# Shaping a minibinder for a HIT domain-containing protein

The target is a HIT domain-containing protein from the Microgenomates group.

Target sequence: MEDNCIFCKIVKNEIPSYKVYEDDLFLAFLDIKPLNPGNSLLIPKDHYRWVYEVPNFGAYWQVAQKIALATIKSLNADSISFVTLGHDVPHAHIRIIPRFQNDSHADSIDFKATQEINSDQMAKIAQKTALQIIN

Starting binder: MTEQEKVDALYEIFKDSFAEALRSPGKERKEQMRSSLDNARVWMKEQGLAESHLAEMVRELEAAQ

This is the structural model for those sequences.
């Protein structure tokens, strides 16, 4: 745990988040500046700088796959874009981005094309996605 | 929204996930319940809804099992 890391604070419940998946090693929560509805971040609970430094690397991506498939069902998305940039917050994170026909990202990802989604819809998305994971 | 309308929305949004978490086996149930409670607290704080309503809903769902 790093005291100055915002993702470590989310793991400790010091910063609020809408969670979609949690186990002993990993936590996924909705991005508060989502690129599309249902956009989540999947992080290790322990602090690693880069995705490729996560010791359970295969398990990490198996969880990413599970969340992606649940997100497609909960949001009726056309596909998922996985992105591992990692320069904004120095804590390993996989961006799980639902894609829709005619979304604002065209053939790429515009990281400035964020959407405002109200708290009711954020909560509904998180609960629906979490239910898809366990069903 | 009135207080009662907020309570109704709490049930609409969260009751299914809590009910499913109550039916899940052991450790998975604990993790799912914790996450669902956390999500509800975040949403309720944003609505200005007292946390006592959450405890009431959980107790009612437990009694219905």
């Amino acid at each position: 745990m790093e005291d100055n890391c915002i993702f470590c604070k989310i793991v400790k419940n010091e910063i609020p988040s809408y969670k979609v998946y949690e186990d002993d090693l990993f936590l996924a929560f909705l991005d508060i500046k989502p690129l599309n509805p249902g956009n989540s971040l999947l992080i290790p609970k322990d602090h690693y700088r880069w995705v490729y430094e996560v010791p359970n690397f295969g398990a990490y991506w198996q969880v990413a796959q599970k969340i992606a498939l649940a997100t497609i069902k909960s949001l009726n998305a056309d596909s998922i874009s996985f992105v591992t940039l990692g320069h904004d917050v120095p804590h390993a994170h996989i961006r799980i981005i639902p894609r829709f026909q005619n979304d604002s990202h065209a053939d790429s990802i515009d990281f400035k094309a964020t959407q405002e989604i109200n708290s009711d819809q954020m909560a509904k998305i998180a609960q629906k996605t979490a239910l898809q994971i366990i069903n | 929204m009135t207080e009662q309308e907020k309570v109704d929305a709490l049930y609409e949004i969260f009751k299914d996930s809590f009910a499913e978490a109550l039916r899940s086996p052991g450790k998975e149930r604990k993790e799912q319940m914790r996450s669902s409670l956390d999500n509800a607290r975040v949403w309720m704080k944003e609505q200005g809804l007292a946390e006592s309503h959450l405890a009431e809903m959980v107790r009612e769902l437990e009694a219905a099992q």

Nothing here is measured: all structures and outcomes are computed predictions.

## Helices 1 and 2 against the target

Problem: Does Ala21→Val, in binder helix 1, improve binding to the target?

Solution: No, predicted binding is far worse. Ala21 has no steady target contact, and with valine the binder cannot be placed reliably. No lost contact at this position explains the result. The starting binder remains the best design so far.

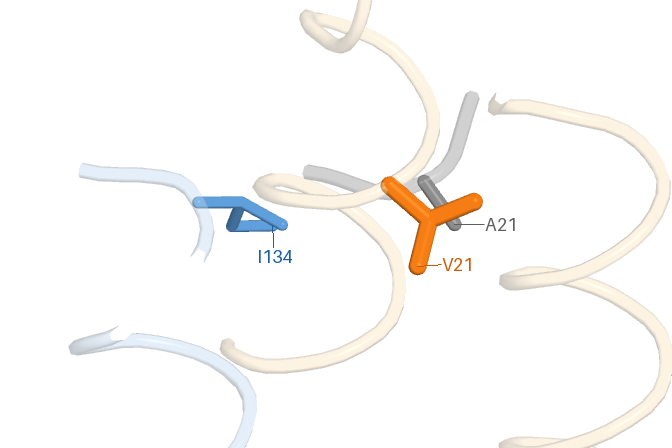
Ala21→Val laid onto the earlier pose near target Ile134, with the old side chain gray, the new one orange and target residues blue. Throughout, dashed lines are the polar contacts of just the one model drawn; only those that persist from model to model count as bonds in the text.

Problem: Can Glu31→Arg/Glu46→Asp, both in helix 2, be regarded as beneficial?

Solution: No, the pair is predicted to be detrimental and is dropped. Arg31 still rests against target Asp23 and removes a like-charge pairing with target Asp24, but binder Lys27 and Arg34 lose their salt bridges. The shorter Asp46 keeps a hydrogen bond to target Ser119 and loses the one to target Tyr18. Neither swap can be blamed alone.

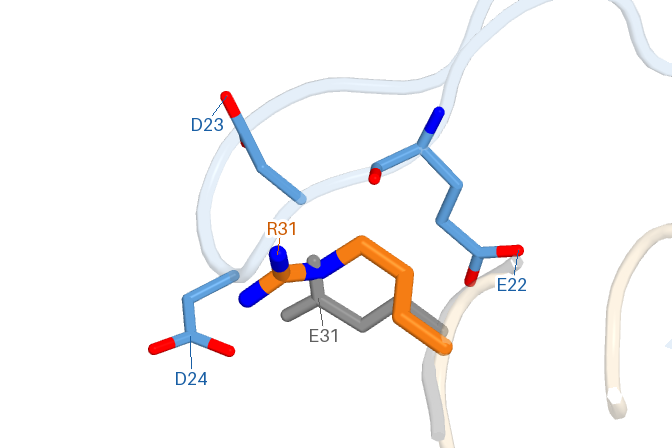
Glu31→Arg beside target Glu22, Asp23 and Asp24.

Problem: Would Gln32→Leu, in helix 2, disrupt binding?

Solution: No, it greatly enhances predicted binding. Gln32 lies against target Ile134, whereas leucine reaches target Ala130 as well. A nonpolar side chain probably suits this hydrophobic patch better than a polar amide, even though binder Ser35 loses its hydrogen bond to target Glu22. This variant becomes the best design so far.

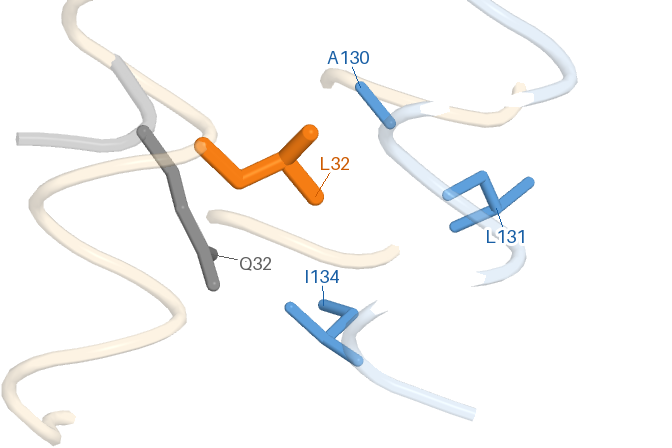
Gln32→Leu with target Ala130, Leu131 and Ile134.

Problem: Is Asp38→Phe/Asn39→Phe, in helix 2, likely to make the binder stickier?

Solution: No, it is predicted to be far less sticky and is discarded. Asp38 forms a salt bridge with target Lys19, while Asn39 hydrogen-bonds to that residue's backbone and to target Gln127. Phenylalanine side chains can make none of these bonds and need more room, which may be why no convincing complex emerges.

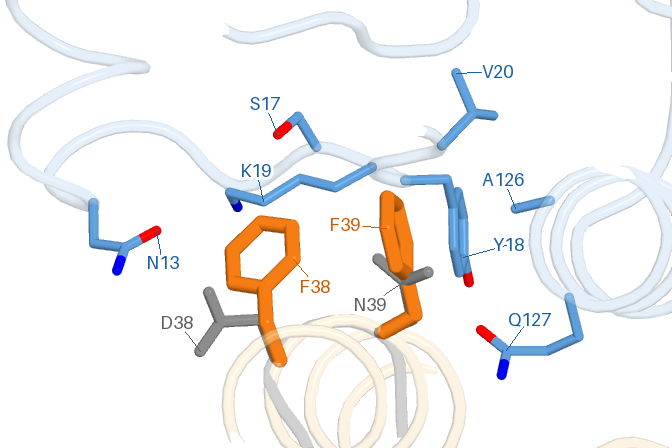
Asp38→Phe/Asn39→Phe laid onto the earlier pose near target Asn13, Tyr18, Lys19 and Gln127.

Problem: Does Ala9→Leu/Ser35→Ile improve binding?

Solution: Yes, predicted binding improves. In helix 1, Ala9 has no steady partner, but leucine reaches target Asp120. In helix 2, Ser35 only grazes target Lys19, whereas isoleucine settles against target Lys19, Tyr21 and Glu22. The larger side chains plausibly fill gaps, though their contributions cannot be separated. Binder Arg34 loses its salt bridge to target Glu22. Both swaps are carried forward.

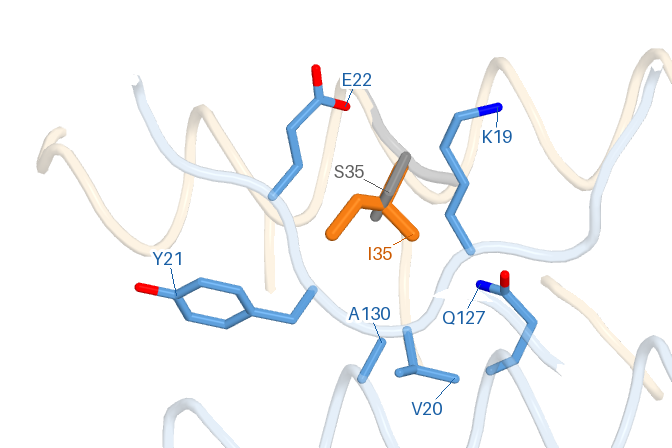
Ser35→Ile with target Lys19, Tyr21 and Glu22.

## The two ends of helix 2

Problem: Can Gln47→Pro be regarded as beneficial for engaging the target?

Solution: No, it is strongly detrimental in the prediction and is dropped. Gln47 hydrogen-bonds to target Ser119 and Asp120; with proline, the binder's placement becomes uncertain. Proline lacks both the side-chain amide and a backbone NH, so it may distort this end of the helix, where binder Trp43 and Glu46 also meet the target.

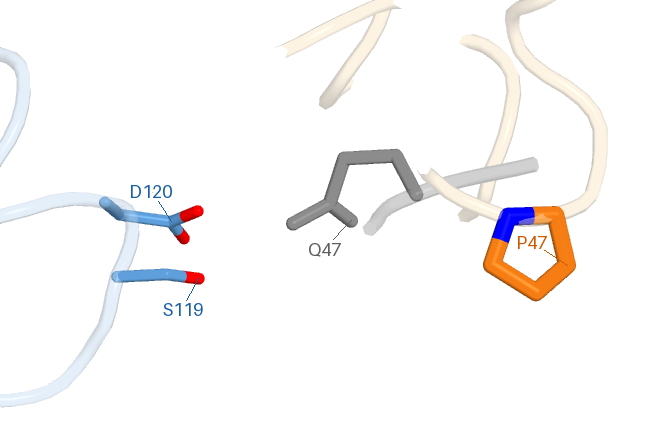
Gln47→Pro laid onto the earlier pose beside target Ser119 and Asp120.

Problem: Would Glu31→Arg on its own disrupt binding?

Solution: No, modelled binding looks undisturbed. The side chain moves from target Asp23 to target Ile133. Binder Arg34 regains its salt bridge but approaches the like charge of target Lys45, and binder Glu28 and Leu32 lose touch with target Ile134. Gains and losses may cancel, and the swap is not kept here.

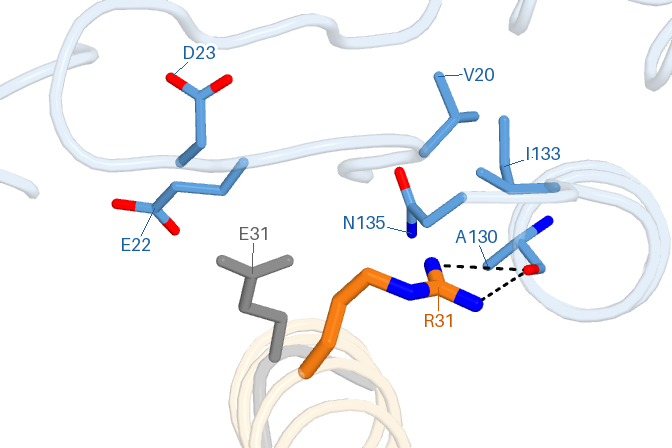
Glu31→Arg with target Glu22, Asp23, Ile133 and Asn135.

Problem: Is Glu28→Asp/Leu32→Met likely to make the binder stickier?

Solution: No, it is expected to be less sticky, so Glu28 and Leu32 stay. Both positions keep their target partners: Ile134 for Asp28, and Ala130, Leu131 and Ile134 for Met32. These contacts do not explain the decline. Methionine's flexibility or aspartate's weaker preference for helices could contribute.

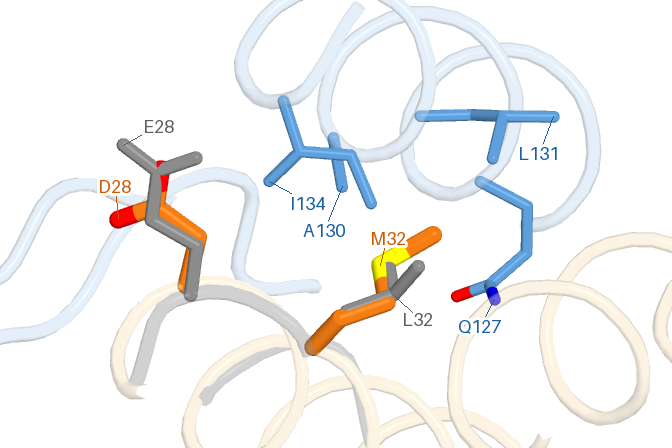
Glu28→Asp/Leu32→Met with target Ala130, Leu131 and Ile134.

## Along the target helix from Ser119 to Leu131

Problem: Does Ala21→Val/Ala55→Glu improve binding?

Solution: No, the prediction is roughly neutral, and the pair is set aside. Unlike alanine, Val21 brushes target Leu131. Position 55, in helix 3, has no steady target contact with either side chain. Binder Ile13, Phe14 and Ser17 gain packing, perhaps offset by hydrogen bonds lost at binder Ser17 and Gln47.

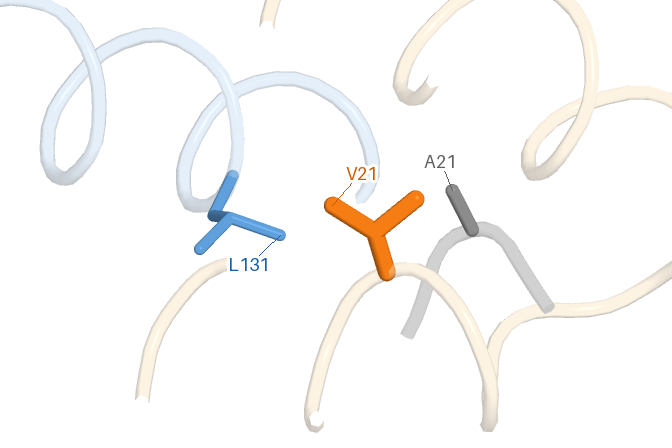
Ala21→Val beside target Leu131.

Problem: Can Ser36→Pro/Glu46→Asp, in helix 2, be regarded as beneficial?

Solution: No, it is predicted to be inconsequential and is not kept. Ser36 hydrogen-bonds to target Gln127, which proline only skims. Asp46 again holds target Ser119 but not Tyr18. Proline usually strains the middle of a helix, and the contacts do not explain why these changes are tolerated.

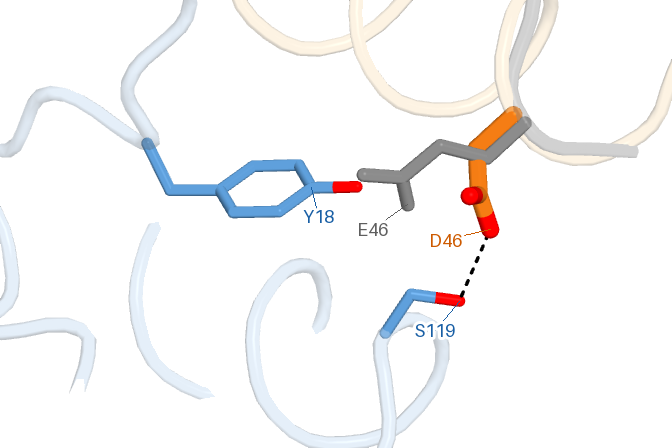
Glu46→Asp with target Tyr18 and Ser119.

Problem: Would Ala21→Val alone disrupt binding in the best design so far?

Solution: No, computed binding looks undisturbed, and alanine stays for now. Valine again adds a light touch on target Leu131, while helix 1 gains packing and some hydrogen bonds disappear. The same swap does far worse in the starting binder, so its effect appears to depend on the background, which now includes Leu9, Leu32 and Ile35.

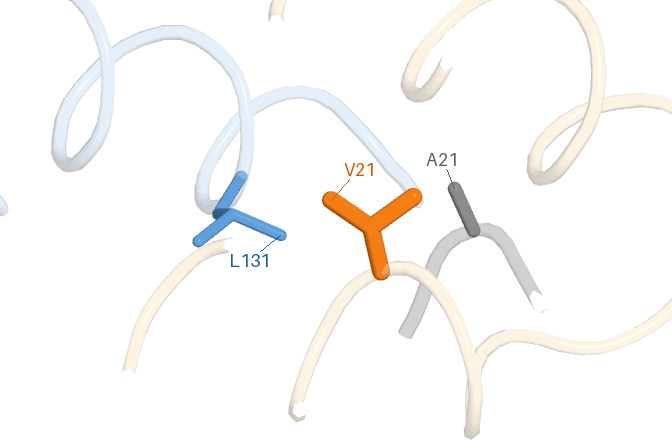
Ala21→Val with target Leu131.

Problem: Is Ile13→Tyr/Asn39→Gln likely to make the binder stickier?

Solution: No, it is predicted to be much less sticky and is rejected. Ile13, in helix 1, sits against target Ala123 and Lys124. Asn39, in helix 2, links the target's Lys19 backbone to its Gln127. The variant finds no dependable position on the target. Tyrosine may be too bulky, or glutamine's extra carbon may misplace the bridging amide.

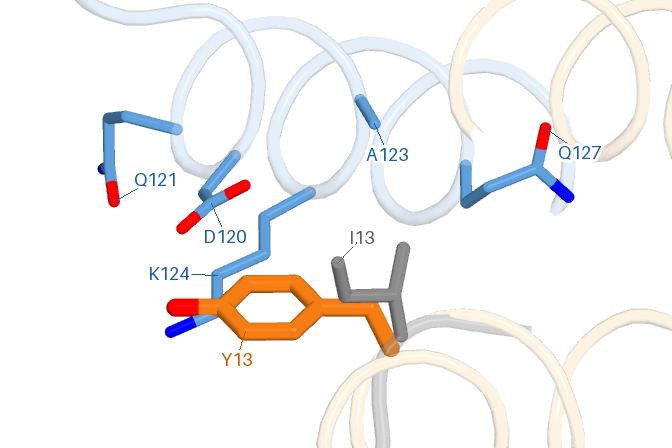
Ile13→Tyr laid onto the earlier pose near target Asp120, Ala123 and Lys124.

## Around target Tyr21, Asp120 and the C-terminal tail

Problem: Does Ala21→Val/Glu31→Arg improve binding?

Solution: Yes, modelled binding improves, making this the best design so far. Val21 adds its faint contact with target Leu131, and helix 1 gains packing as before. Position 31 leaves target Asp23 for target Tyr21, whose aromatic ring can suit arginine's flat, charged tip. Each swap alone is neutral in this same background, so the benefit seems to need both.

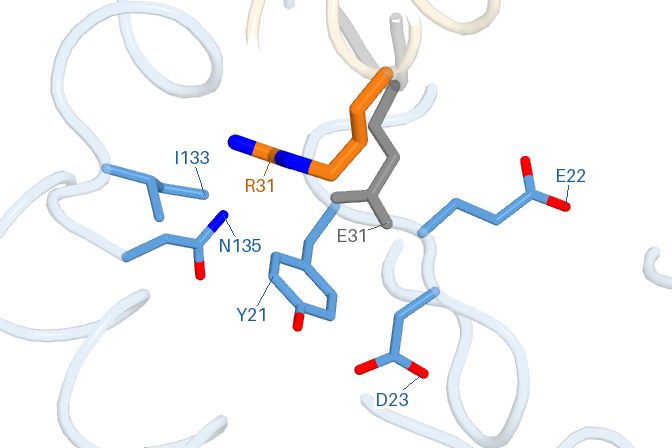
Glu31→Arg with target Tyr21, Asp23 and Ile133.

Problem: Can Ile13→Leu/Glu28→Leu be regarded as beneficial?

Solution: No, its predicted effect is inconsequential, and neither swap is kept. Leu13 meets target Asp120 and Lys124 just as isoleucine does. Position 28 gives up a hydrogen bond to target Asn135 for nonpolar contact with target Ile134, possibly an even trade.

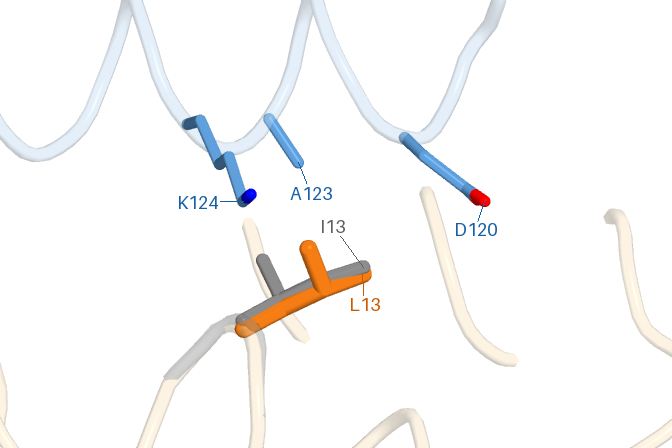
Ile13→Leu with target Asp120, Ala123 and Lys124.

Problem: Would Arg31→Lys/Ser36→Met disrupt binding?

Solution: Yes, predicted binding weakens, and the pair is dropped. Lys31 keeps the positive charge but loses arginine's contact with target Tyr21 and finds no steady substitute. Met36 leans on target Gln127 and Leu131, giving up serine's hydrogen bond to Gln127. Since the Pro36 variant tolerates losing that bond, the missing arginine or methionine's bulk seems a likelier cause.

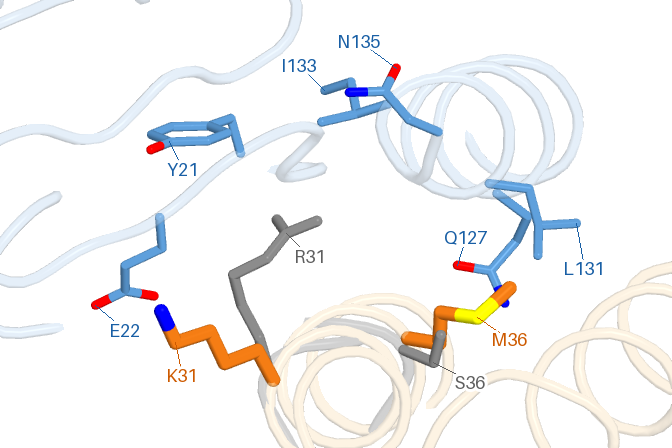
Arg31→Lys/Ser36→Met with target Tyr21, Gln127 and Leu131.

Problem: Is Leu9→His, in helix 1, likely to make the binder stickier?

Solution: No, predicted stickiness is about the same, so leucine stays. Leu9 now makes only glancing contact with target Asp120, while histidine rests against it and adds a hydrogen bond. That bond may do little more than replace bonds to water.

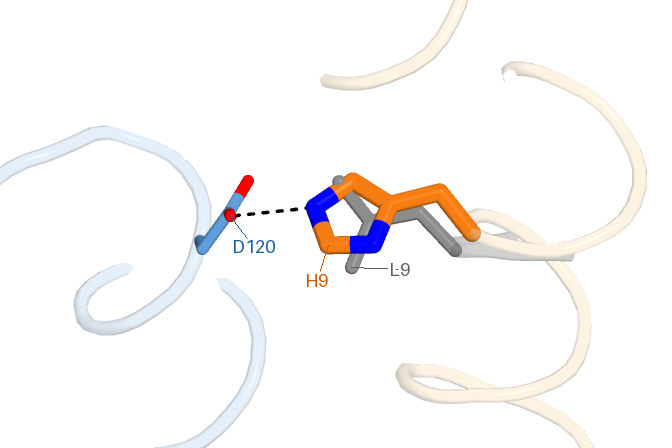
Leu9→His beside target Asp120.

Problem: Does Ile35→Tyr/Ser36→Tyr, in helix 2, improve binding?

Solution: No, it makes predicted binding far worse and is discarded. Tyr35 keeps isoleucine's partners and adds target Val20. Tyr36 exchanges serine's hydrogen bond to target Gln127 for bonds to the backbone of target Ala130 and Leu131. However, binder Ser17, Leu32 and Asp38 each lose packing, suggesting that the two rings crowd their neighbours out of place.

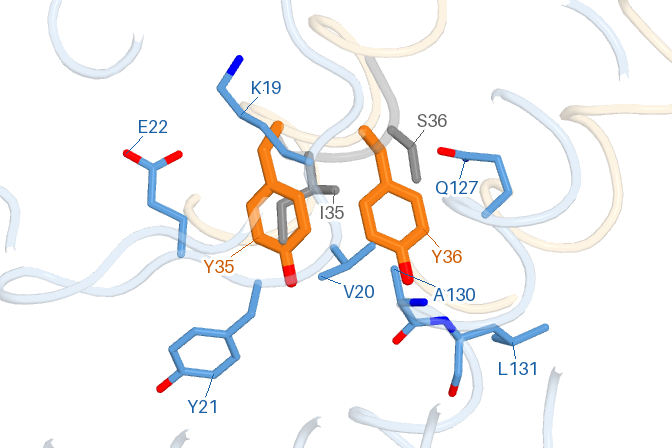
Ile35→Tyr/Ser36→Tyr with target Lys19 to Glu22, Gln127, Ala130 and Leu131.

## The whole interface

The best design overall carries Ala9→Leu/Ala21→Val/Glu31→Arg/Gln32→Leu/Ser35→Ile. It is predicted to bind far better than the start, and its interface is modelled with confidence.

Final binder: MTEQEKVDLLYEIFKDSFAEVLRSPGKERKRLMRISLDNARVWMKEQGLAESHLAEMVRELEAAQ

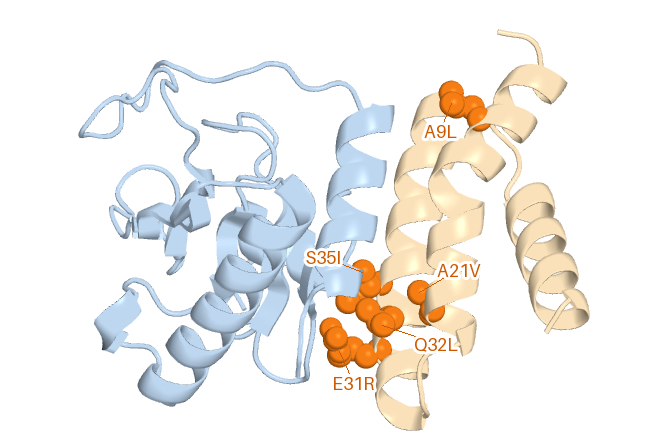
The final complex, with the target pale blue, the binder pale orange and side chains that differ from the start as orange spheres.

The predictions favor an interface carried mainly by binder helix 2, with medium-sized nonpolar side chains at positions 32 and 35. Leu32, the clearest single gain, covers target Ala130 and Leu131. Ile35, introduced together with Leu9, lies across target Lys19, Tyr21 and Glu22. Arg31 against target Tyr21 is favored when paired with Val21.

Further along, they favor keeping the short polar side chains: Asp38 for its salt bridge to target Lys19, and Asn39 for its hydrogen bonds to target Lys19 and Gln127. Binder Val42, Trp43 and Glu46 gather around target Tyr18, though the first two are never varied. From helix 1, Ile13, Phe14, Ser17 and Glu20 line the target helix between Asp120 and Leu131.

The predictions argue against proline at binder position 47, paired aromatic rings at 35 and 36 or at 38 and 39, and Tyr13 combined with Gln39. Less severely, they disfavor Asp28 with Met32 and Lys31 with Met36. Overall, they favor side chains that fit without displacing their neighbours, since extra contacts alone do not ensure better predicted binding.